# Minibinder variants against a YdhG-like protein

The target was a YdhG-like domain-containing protein from Bacteroidota, or possibly one domain of it.

Target sequence: MIRIAEDFITNLPPGEKQLVEALRSIVLSCSPAFVEKLSYGVPYYFLHRRVCFIWPASAGAAGIDEGVLLGFCYGNLLSNEQGLLEIDGRKQVYMITIRELSDIKPELFCEIIHEAILVDEGFRKK

Starting binder: MSAREQVFAFFDRLQERSDEVDELIAAGDPEGLERAREILRRIRAPVPGLSFEVVERELEEAAQ

Here is the predicted structure of the unmutated complex.
């Protein structure tokens, strides 16, 4: 629910809050159909399945001391033509580490998110 | 296992478990919902800072 995600953002450390707000705005701008839910305590974005998530360092378990991860749940199905997705030996979930606003590339991120939306459409019919 | 390797394994396993949980919740039978609760509880145990209340609320909302 949007209200629960806004409460989550409000309570973040200031450095993370700014980054999460920017990433959230980009993700939501890519499709009006996204359903934003807190899952594992962080924002996840759903269409047919889980598409992407925003995981700040303060949520723990991310392996980063500061900043925010923009994660792609089926990152292995994305082209990575932009060269931005960090694979790091992962099999499926790929991500971008955001440490400051200048790390955010709105047009390129939206390209990746639009590709992830197309991948998700492939999950529609069983 | 190094901290970096733990991060690699964590997100892939989290996604694998998420898909299982989402399918069980969609099926909606009581046994499946209890299985989903067990999976979520196990995942959250190694993730510091995540509250059990958030996990339980997500499961309850999905079951309605």
């Amino acid at each position: 629910m949007i209200r629960i995600a806004e409460d989550f953002i409000t309570n973040l450390p200031p450095g993370e809050k700014q980054l999460v707000e920017a990433l959230r705005s980009i993700v939501l701008s890519c499709s009006p159909a996204f359903v934003e839910k807190l899952s594992y305590g962080v924002p996840y974005y759903f269409l047919h399945r889980r598409v992407c998530f925003i995981w700040p360092a303060s949520a723990g378990a991310a392996g980063i001391d500061e900043g925010v991860l923009l994660g792609f749940c089926y990152g292995n199905l994305l082209s990575n033509e932009q060269g931005l997705l960090e694979i790091d030996g992962r099999k499926q979930v790929y991500m971008i580490t955001i440490r400051e606003l200048s790390d955010i590339k709105p047009e390129l991120f939206c390209e990746i998110i639009h590709e992830a939306i197309l991948v998700d459409e492939g999950f529609r019919k069983k | 296992m190094s901290a970096r390797e733990q991060v690699f394994a964590f997100f892939d396993r989290l996604q694998e478990r998420s898909d299982e949980v989402d399918e069980l919740i969609a099926a909606g039978d009581p046994e499946g919902l209890e299985r989903a609760r067990e999976i979520l509880r196990r995942i959250r145990a190694p993730v510091p800072g995540l509250s059990f209340e958030v996990v339980e609320r997500e499961l309850e909302e999905a079951a309605q």

All structures and binding effects described here were predicted by computation, and none was measured.

## The binder's first helix

The binder was modified with methionine in place of Asp22, in its first helix, and its predicted affinity fell. Neither the starting design nor this variant settled into a reliable position on the target, so contacts could not explain the drop.

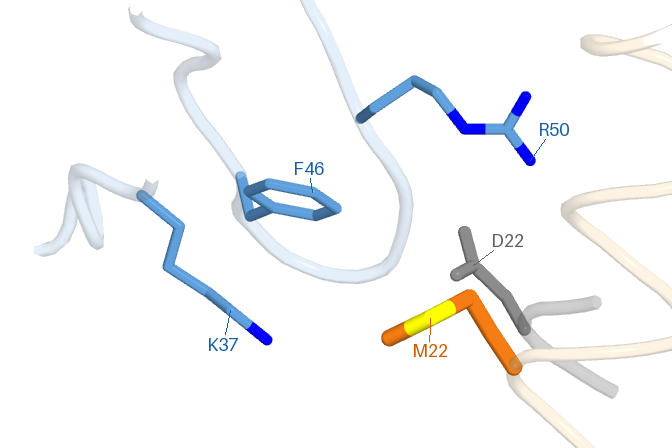
Methionine in place of binder Asp22 near target Lys37, Phe46 and Arg50, with the old side chain gray, the new one orange and target residues blue. The close-ups each come from a single predicted structure, whose polar contacts are dashed; the text goes by what most predictions agree on, which may be fewer bonds.

Arginine in place of Asp12, in the same helix, was predicted to compromise binding. The mutation reversed the charge and lengthened the side chain, and the binder's placement stayed uncertain.

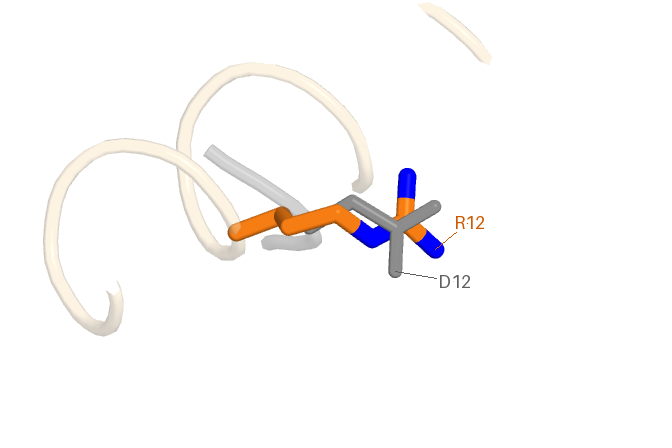
Arginine in place of binder Asp12, with the old binder laid onto the new pose and no target residue close enough to draw.

Glutamate in place of Asp12 left the design a weaker predicted binder. There was again no dependable pose, but since the charge had been preserved, a negative charge alone seemed insufficient here.

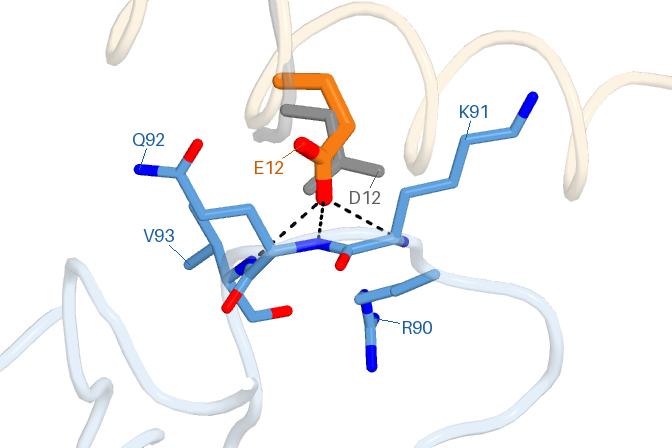
Glutamate in place of binder Asp12, with target Arg90, Lys91, Gln92 and Val93.

Leucine in place of Asp12 yielded a variant expected to grip the target less firmly than the running best. Leucine is near aspartate in size but nonpolar, and the docking remained unresolved.

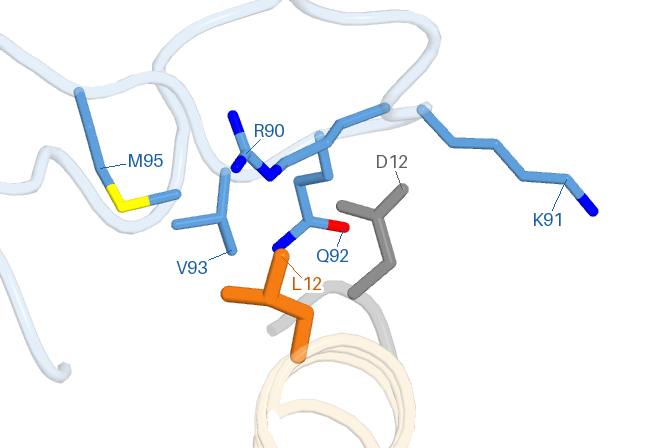
Leucine in place of binder Asp12, with target Arg90 through Val93 and Met95.

With isoleucine in place of Asp12, modelled affinity also fell, and no trustworthy pose emerged. The pattern suggested that position 12 needed aspartate's combination of short reach and a carboxylate.

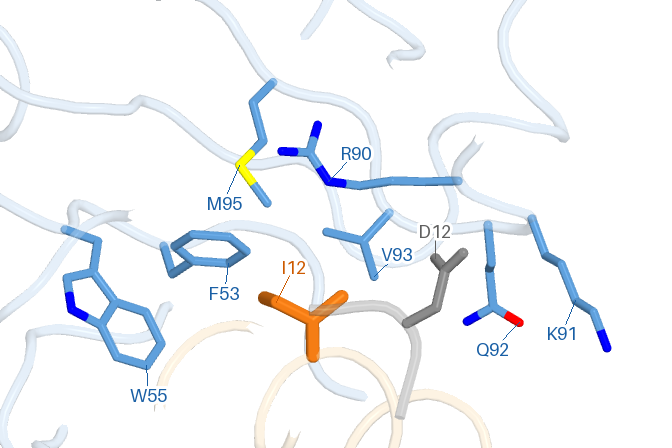
Isoleucine in place of binder Asp12, with target Phe53, Trp55, Arg90 through Val93 and Met95.

The next variant had leucine in place of Gln15, and predicted affinity rose. The binder now took up a well-defined position, with Leu15 resting against target Arg50 and Cys73. A nonpolar side chain is easier to bury than glutamine's amide, which may have helped anchor the first helix. This variant became the running best.

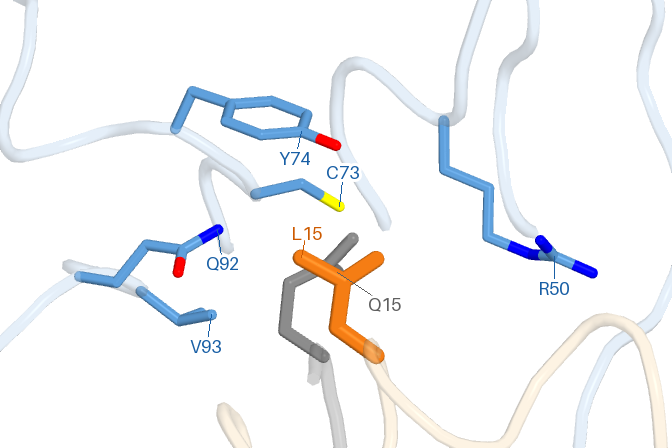
Leucine in place of binder Gln15, with target Arg50, Cys73, Tyr74, Gln92 and Val93.

## Around target Arg50 and Tyr40

Proline in place of Asp19, further along the first helix, was expected to compromise binding severely. Asp19 had formed a salt bridge with target Arg50, whereas the variant could not be placed with confidence. Besides removing the charge, proline lacks the backbone NH that a helix needs, so it may have distorted the binding surface.

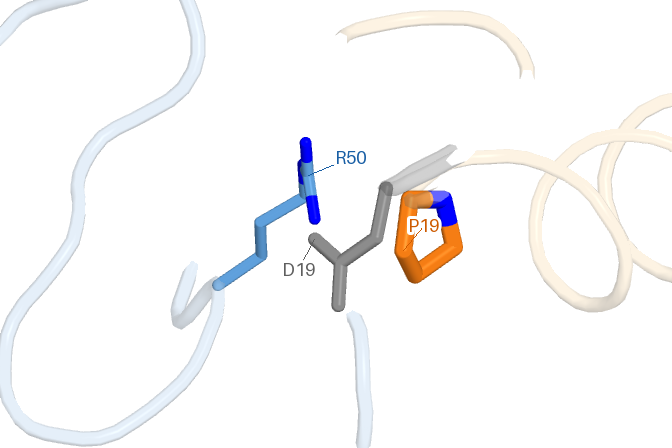
Proline in place of binder Asp19 near target Arg50, with the variant laid onto the earlier design's pose.

Tryptophan in place of Phe8, proline in place of Asp19 and alanine in place of Leu50 together left a much weaker predicted binder. Phe8, in the first helix, had lain against target Asp88, Gly89 and Arg90, and Leu50, in a binder loop, against target Ala61. No reliable pose survived. Because the proline had caused a large predicted drop alone, the result said little about its companions.

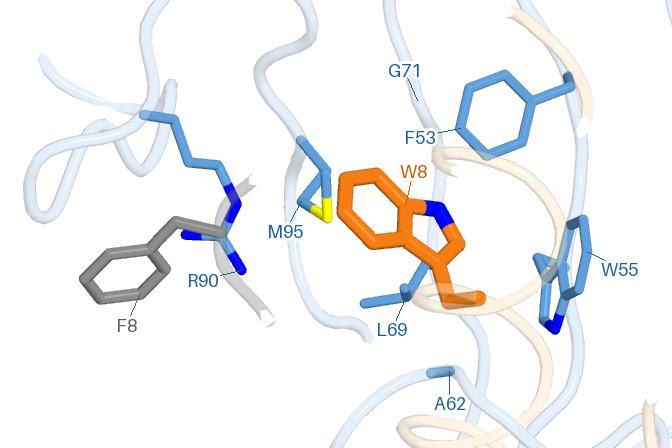
Tryptophan in place of binder Phe8, with the variant laid onto the earlier design's pose and target residues including Phe53, Trp55, Arg90 and Met95.

Leucine in place of Phe10, valine in place of Leu14 and phenylalanine in place of Ser18 yielded a variant expected to grip far less firmly than the running best. Along the first helix, Phe10 had touched target Ala61, Leu14 target Tyr40 and Trp55, and Ser18 had hydrogen-bonded to target Arg50. The backbones of Leu14 and Ser18 had also bonded to target Tyr40. The pose became uncertain, perhaps because shrinking nonpolar side chains while enlarging a small one spoiled the fit, but no single mutation could be blamed.

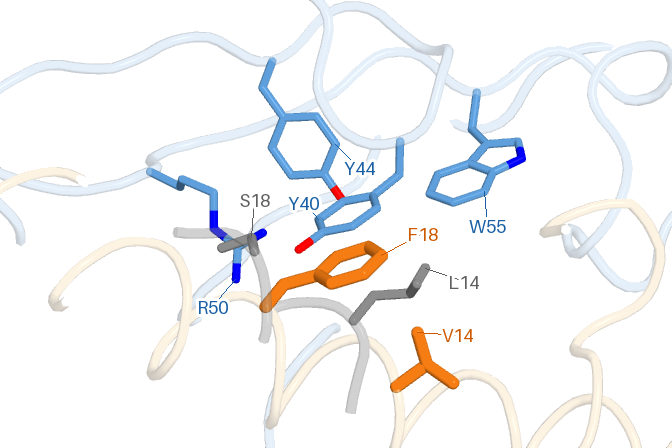
Phenylalanine in place of binder Ser18 and valine in place of Leu14, with target Tyr40, Tyr44, Arg50 and Trp55.

With lysine in place of Val21, predicted affinity fell. This first-helix valine had leaned on target Tyr40, and the variant had no settled placement. Lysine may have been unwelcome because it traded a compact nonpolar contact for a positive charge near target Arg50.

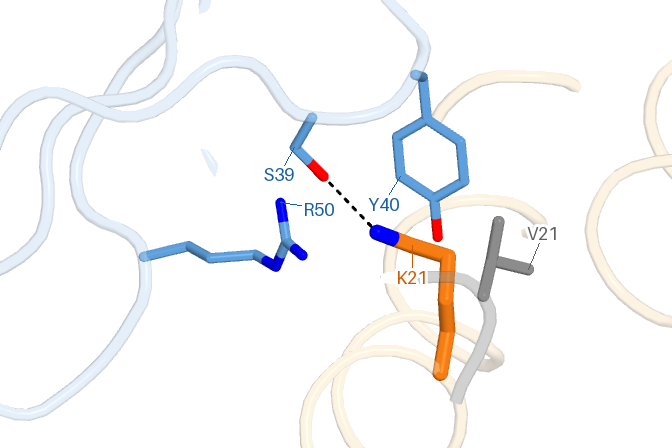
Lysine in place of binder Val21, with target Ser39, Tyr40 and Arg50.

The binder was then given tyrosine in place of Asp19, threonine in place of Asp22 and phenylalanine in place of Val54, and modelled affinity fell sharply. Both aspartates had formed salt bridges with target Arg50, and Asp22 had also hydrogen-bonded to target Ser39. Val54, in the third helix, had sat against target Gly41 and Ala59. The defined pose disappeared. Losing the acidic pair was a plausible cause, though the added bulk at position 54 could have contributed.

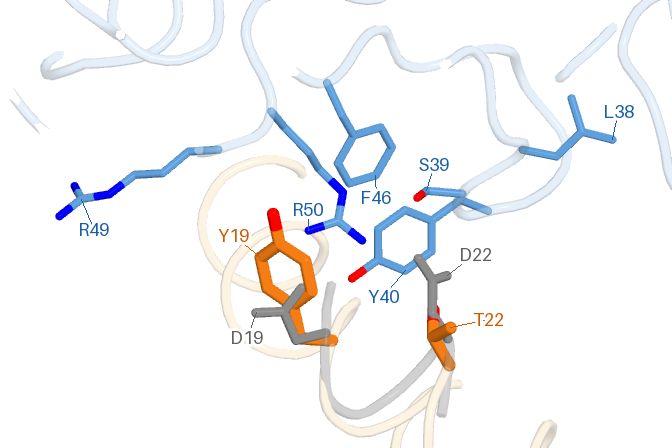
Threonine in place of binder Asp22 and tyrosine in place of Asp19, with the variant laid onto the earlier design's pose and target residues including Ser39, Tyr40 and Arg50.

## The target's 88–93 loop and neighbouring strands

Tryptophan in place of Phe8, tyrosine in place of Arg44 and alanine in place of Leu50 were together predicted to improve binding greatly. Trp8 covered the same stretch as phenylalanine, target Asp88 through Arg90, with a broader ring, and Ala50 still touched target Ala61. In the binder's second helix, Arg44 had made no lasting contact, and its replacement only grazed target Tyr40, Trp55 and Ala61.

Elsewhere, binder Val7 met target Gly63, and Asp12 gained packing and a hydrogen bond to the backbone at target Lys91. Binder Leu15 left target Arg50, and the backbone bonds from Leu14 and Ser18 to target Tyr40 disappeared, suggesting that the helix had shifted. No mutation could be credited individually, but the result supported proline as the culprit in the earlier variant containing Trp8 and Ala50. All three mutations were carried forward.

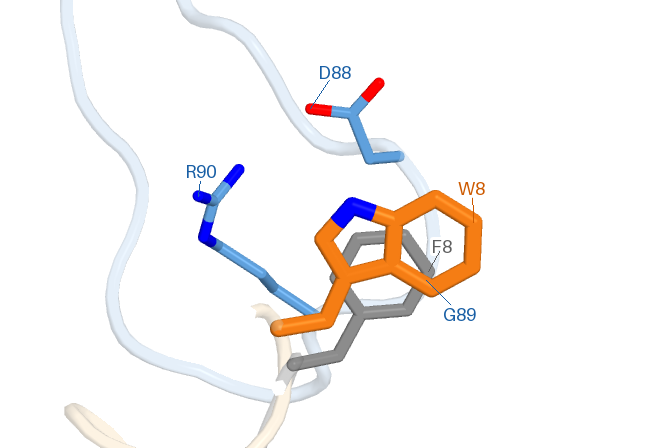
Tryptophan in place of binder Phe8, with target Asp88, Gly89 and Arg90.

Tyrosine in place of Asp12 left a far weaker predicted binder, with no dependable pose. In the running best, Asp12 had hydrogen-bonded to the backbone of target Lys91, Gln92 and Val93. A short carboxylate is well suited to accepting bonds from a loop's backbone amides. That role could also explain the earlier losses here, since arginine, glutamate, leucine and isoleucine, like tyrosine, had either different chemistry or too much reach.

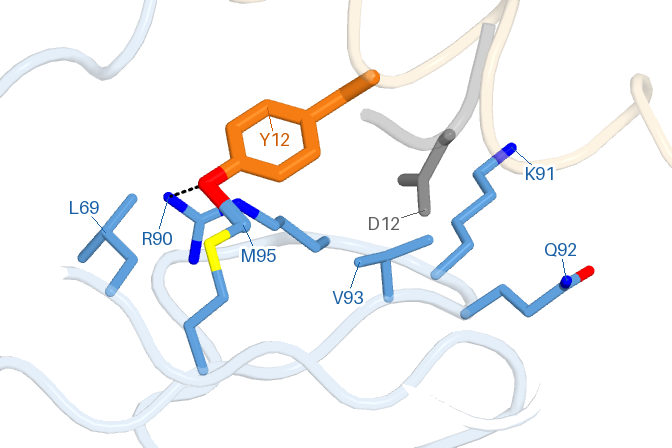
Tyrosine in place of binder Asp12, with target Leu69, Arg90 through Val93 and Met95.

Valine in place of Phe11 yielded a variant expected to hold the target much less firmly than the running best. From the first helix, Phe11 had filled a nonpolar pocket of target Phe53, Trp55, Ala62, Leu69, Val93 and Met95. Valine no longer reached Ala62 or Leu69. Binder Val7 picked up target Ala61, but Asp12 lost its contacts with target Gln92 and its packing against Lys91. An underfilled pocket seemed to have loosened the neighbouring anchor too.

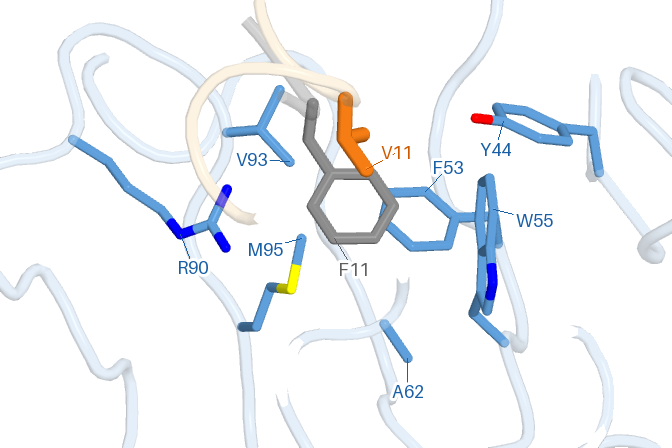
Valine in place of binder Phe11, with target residues including Phe53, Trp55, Ala62, Val93 and Met95.

With methionine in place of Phe10, histidine in place of Asp12 and arginine in place of Glu58, predicted affinity fell steeply. Phe10 had rested on target Trp55 and Ala61, Asp12 had held the target's loop, and Glu58, in the third helix, had bonded to the backbone of target Tyr40 and Gly41. The variant's placement was unreliable. Losing Asp12 might have sufficed, although the effects could not be separated.

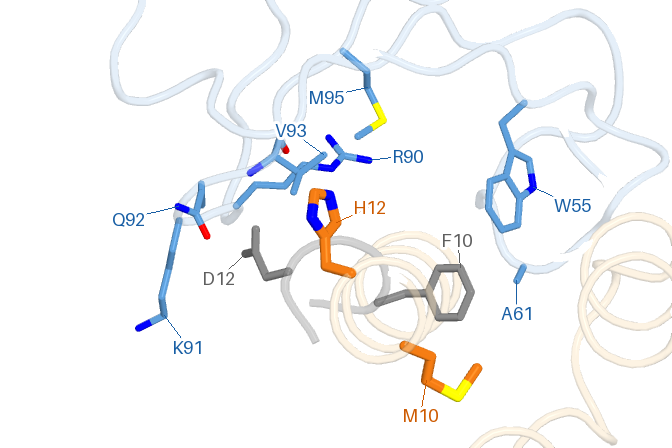
Histidine in place of binder Asp12 and methionine in place of Phe10, with the variant laid onto the earlier design's pose and target residues including Trp55, Ala61 and Arg90 through Val93.

## The rim and centre of the interface

The third helix was modified with glutamate in place of Val54, and predicted affinity rose. Glu54 kept valine's contact with target Gly41 and added a salt bridge to target Arg3, the likely source of the gain. There were apparent costs: binder Arg57 came close to the like-charged Arg3, Ser18 and Asp19 lost their polar links to target Arg50, and Glu58 lost its bond to target Gly41. The Asp19 salt bridge therefore seemed dispensable in this setting. This variant became the running best.

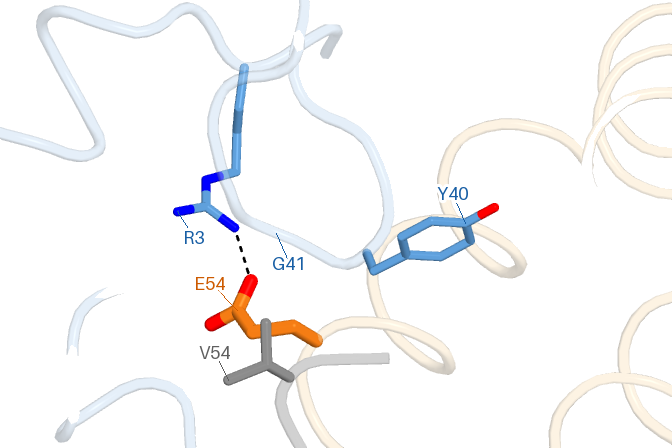
Glutamate in place of binder Val54, with target Arg3, Tyr40 and Gly41.

Threonine in place of Trp8, glutamate in place of Ser18 and phenylalanine in place of Val47 were together predicted to compromise binding badly. Thr8 bonded to the backbone of target Asp88 but packed only against Arg90. Glu18 added a salt bridge to target Arg50, and Phe47, in the binder's loop, touched target Ala61 as valine had. Further contacts appeared, including a salt bridge from binder Arg4 to target Asp88. However, binder Leu15 came away from target Cys73 and Tyr74, and Asp12 stopped packing against target Gln92. The new polar links apparently could not repay the lost packing, though no mutation was isolated.

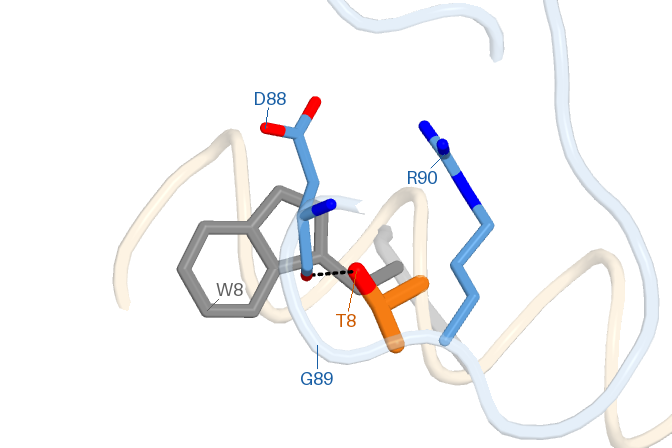
Threonine in place of binder Trp8, with target Asp88, Gly89 and Arg90.

Methionine in place of Leu15 left an about equally good predicted binder. It kept leucine's contacts with target Cys73, Tyr74 and Val93, giving up Gln92. The site seemed to accept either medium-sized nonpolar side chain, and leucine was retained.

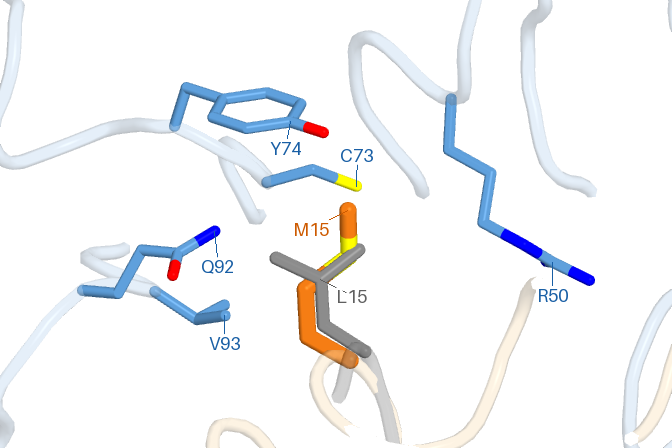
Methionine in place of binder Leu15, with target Arg50, Cys73, Tyr74, Gln92 and Val93.

## What the predictions favored

The best design overall carried Trp8, Leu15, Tyr44, Ala50 and Glu54. It had a confidently modelled interface and was predicted to bind far better than the start.

Final binder: MSAREQVWAFFDRLLERSDEVDELIAAGDPEGLERAREILRRIYAPVPGASFEEVERELEEAAQ

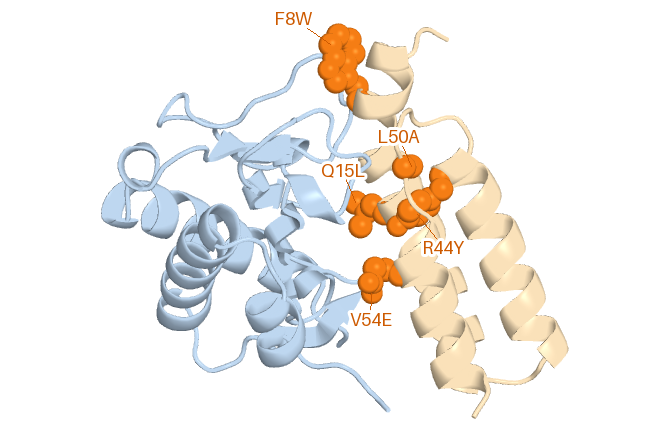
The whole final complex, with the target pale blue, the binder pale orange and side chains that differ from the start as orange spheres.

The predictions favored an interface carried by the binder's first helix. Position 11 suited a large aromatic side chain filling the pocket around target Phe53, Trp55 and Met95. Position 12 called for aspartate against the backbone of target Lys91 through Val93, and position 15 for leucine or methionine beside target Cys73 and Tyr74. Trp8 over target Asp88 through Arg90, and Phe10 and Leu14 against target Trp55, completed the packing, although these were only changed in combinations.

Toward the edges, the predictions favored acidic side chains facing the target's arginines, with Glu54 at Arg3 and Asp22 at Arg50, while Glu58 bonded to the backbone of target Tyr40. They argued against replacing Asp12, shrinking Phe11, putting proline at position 19 or lysine at 21, and giving up central packing for extra polar contacts.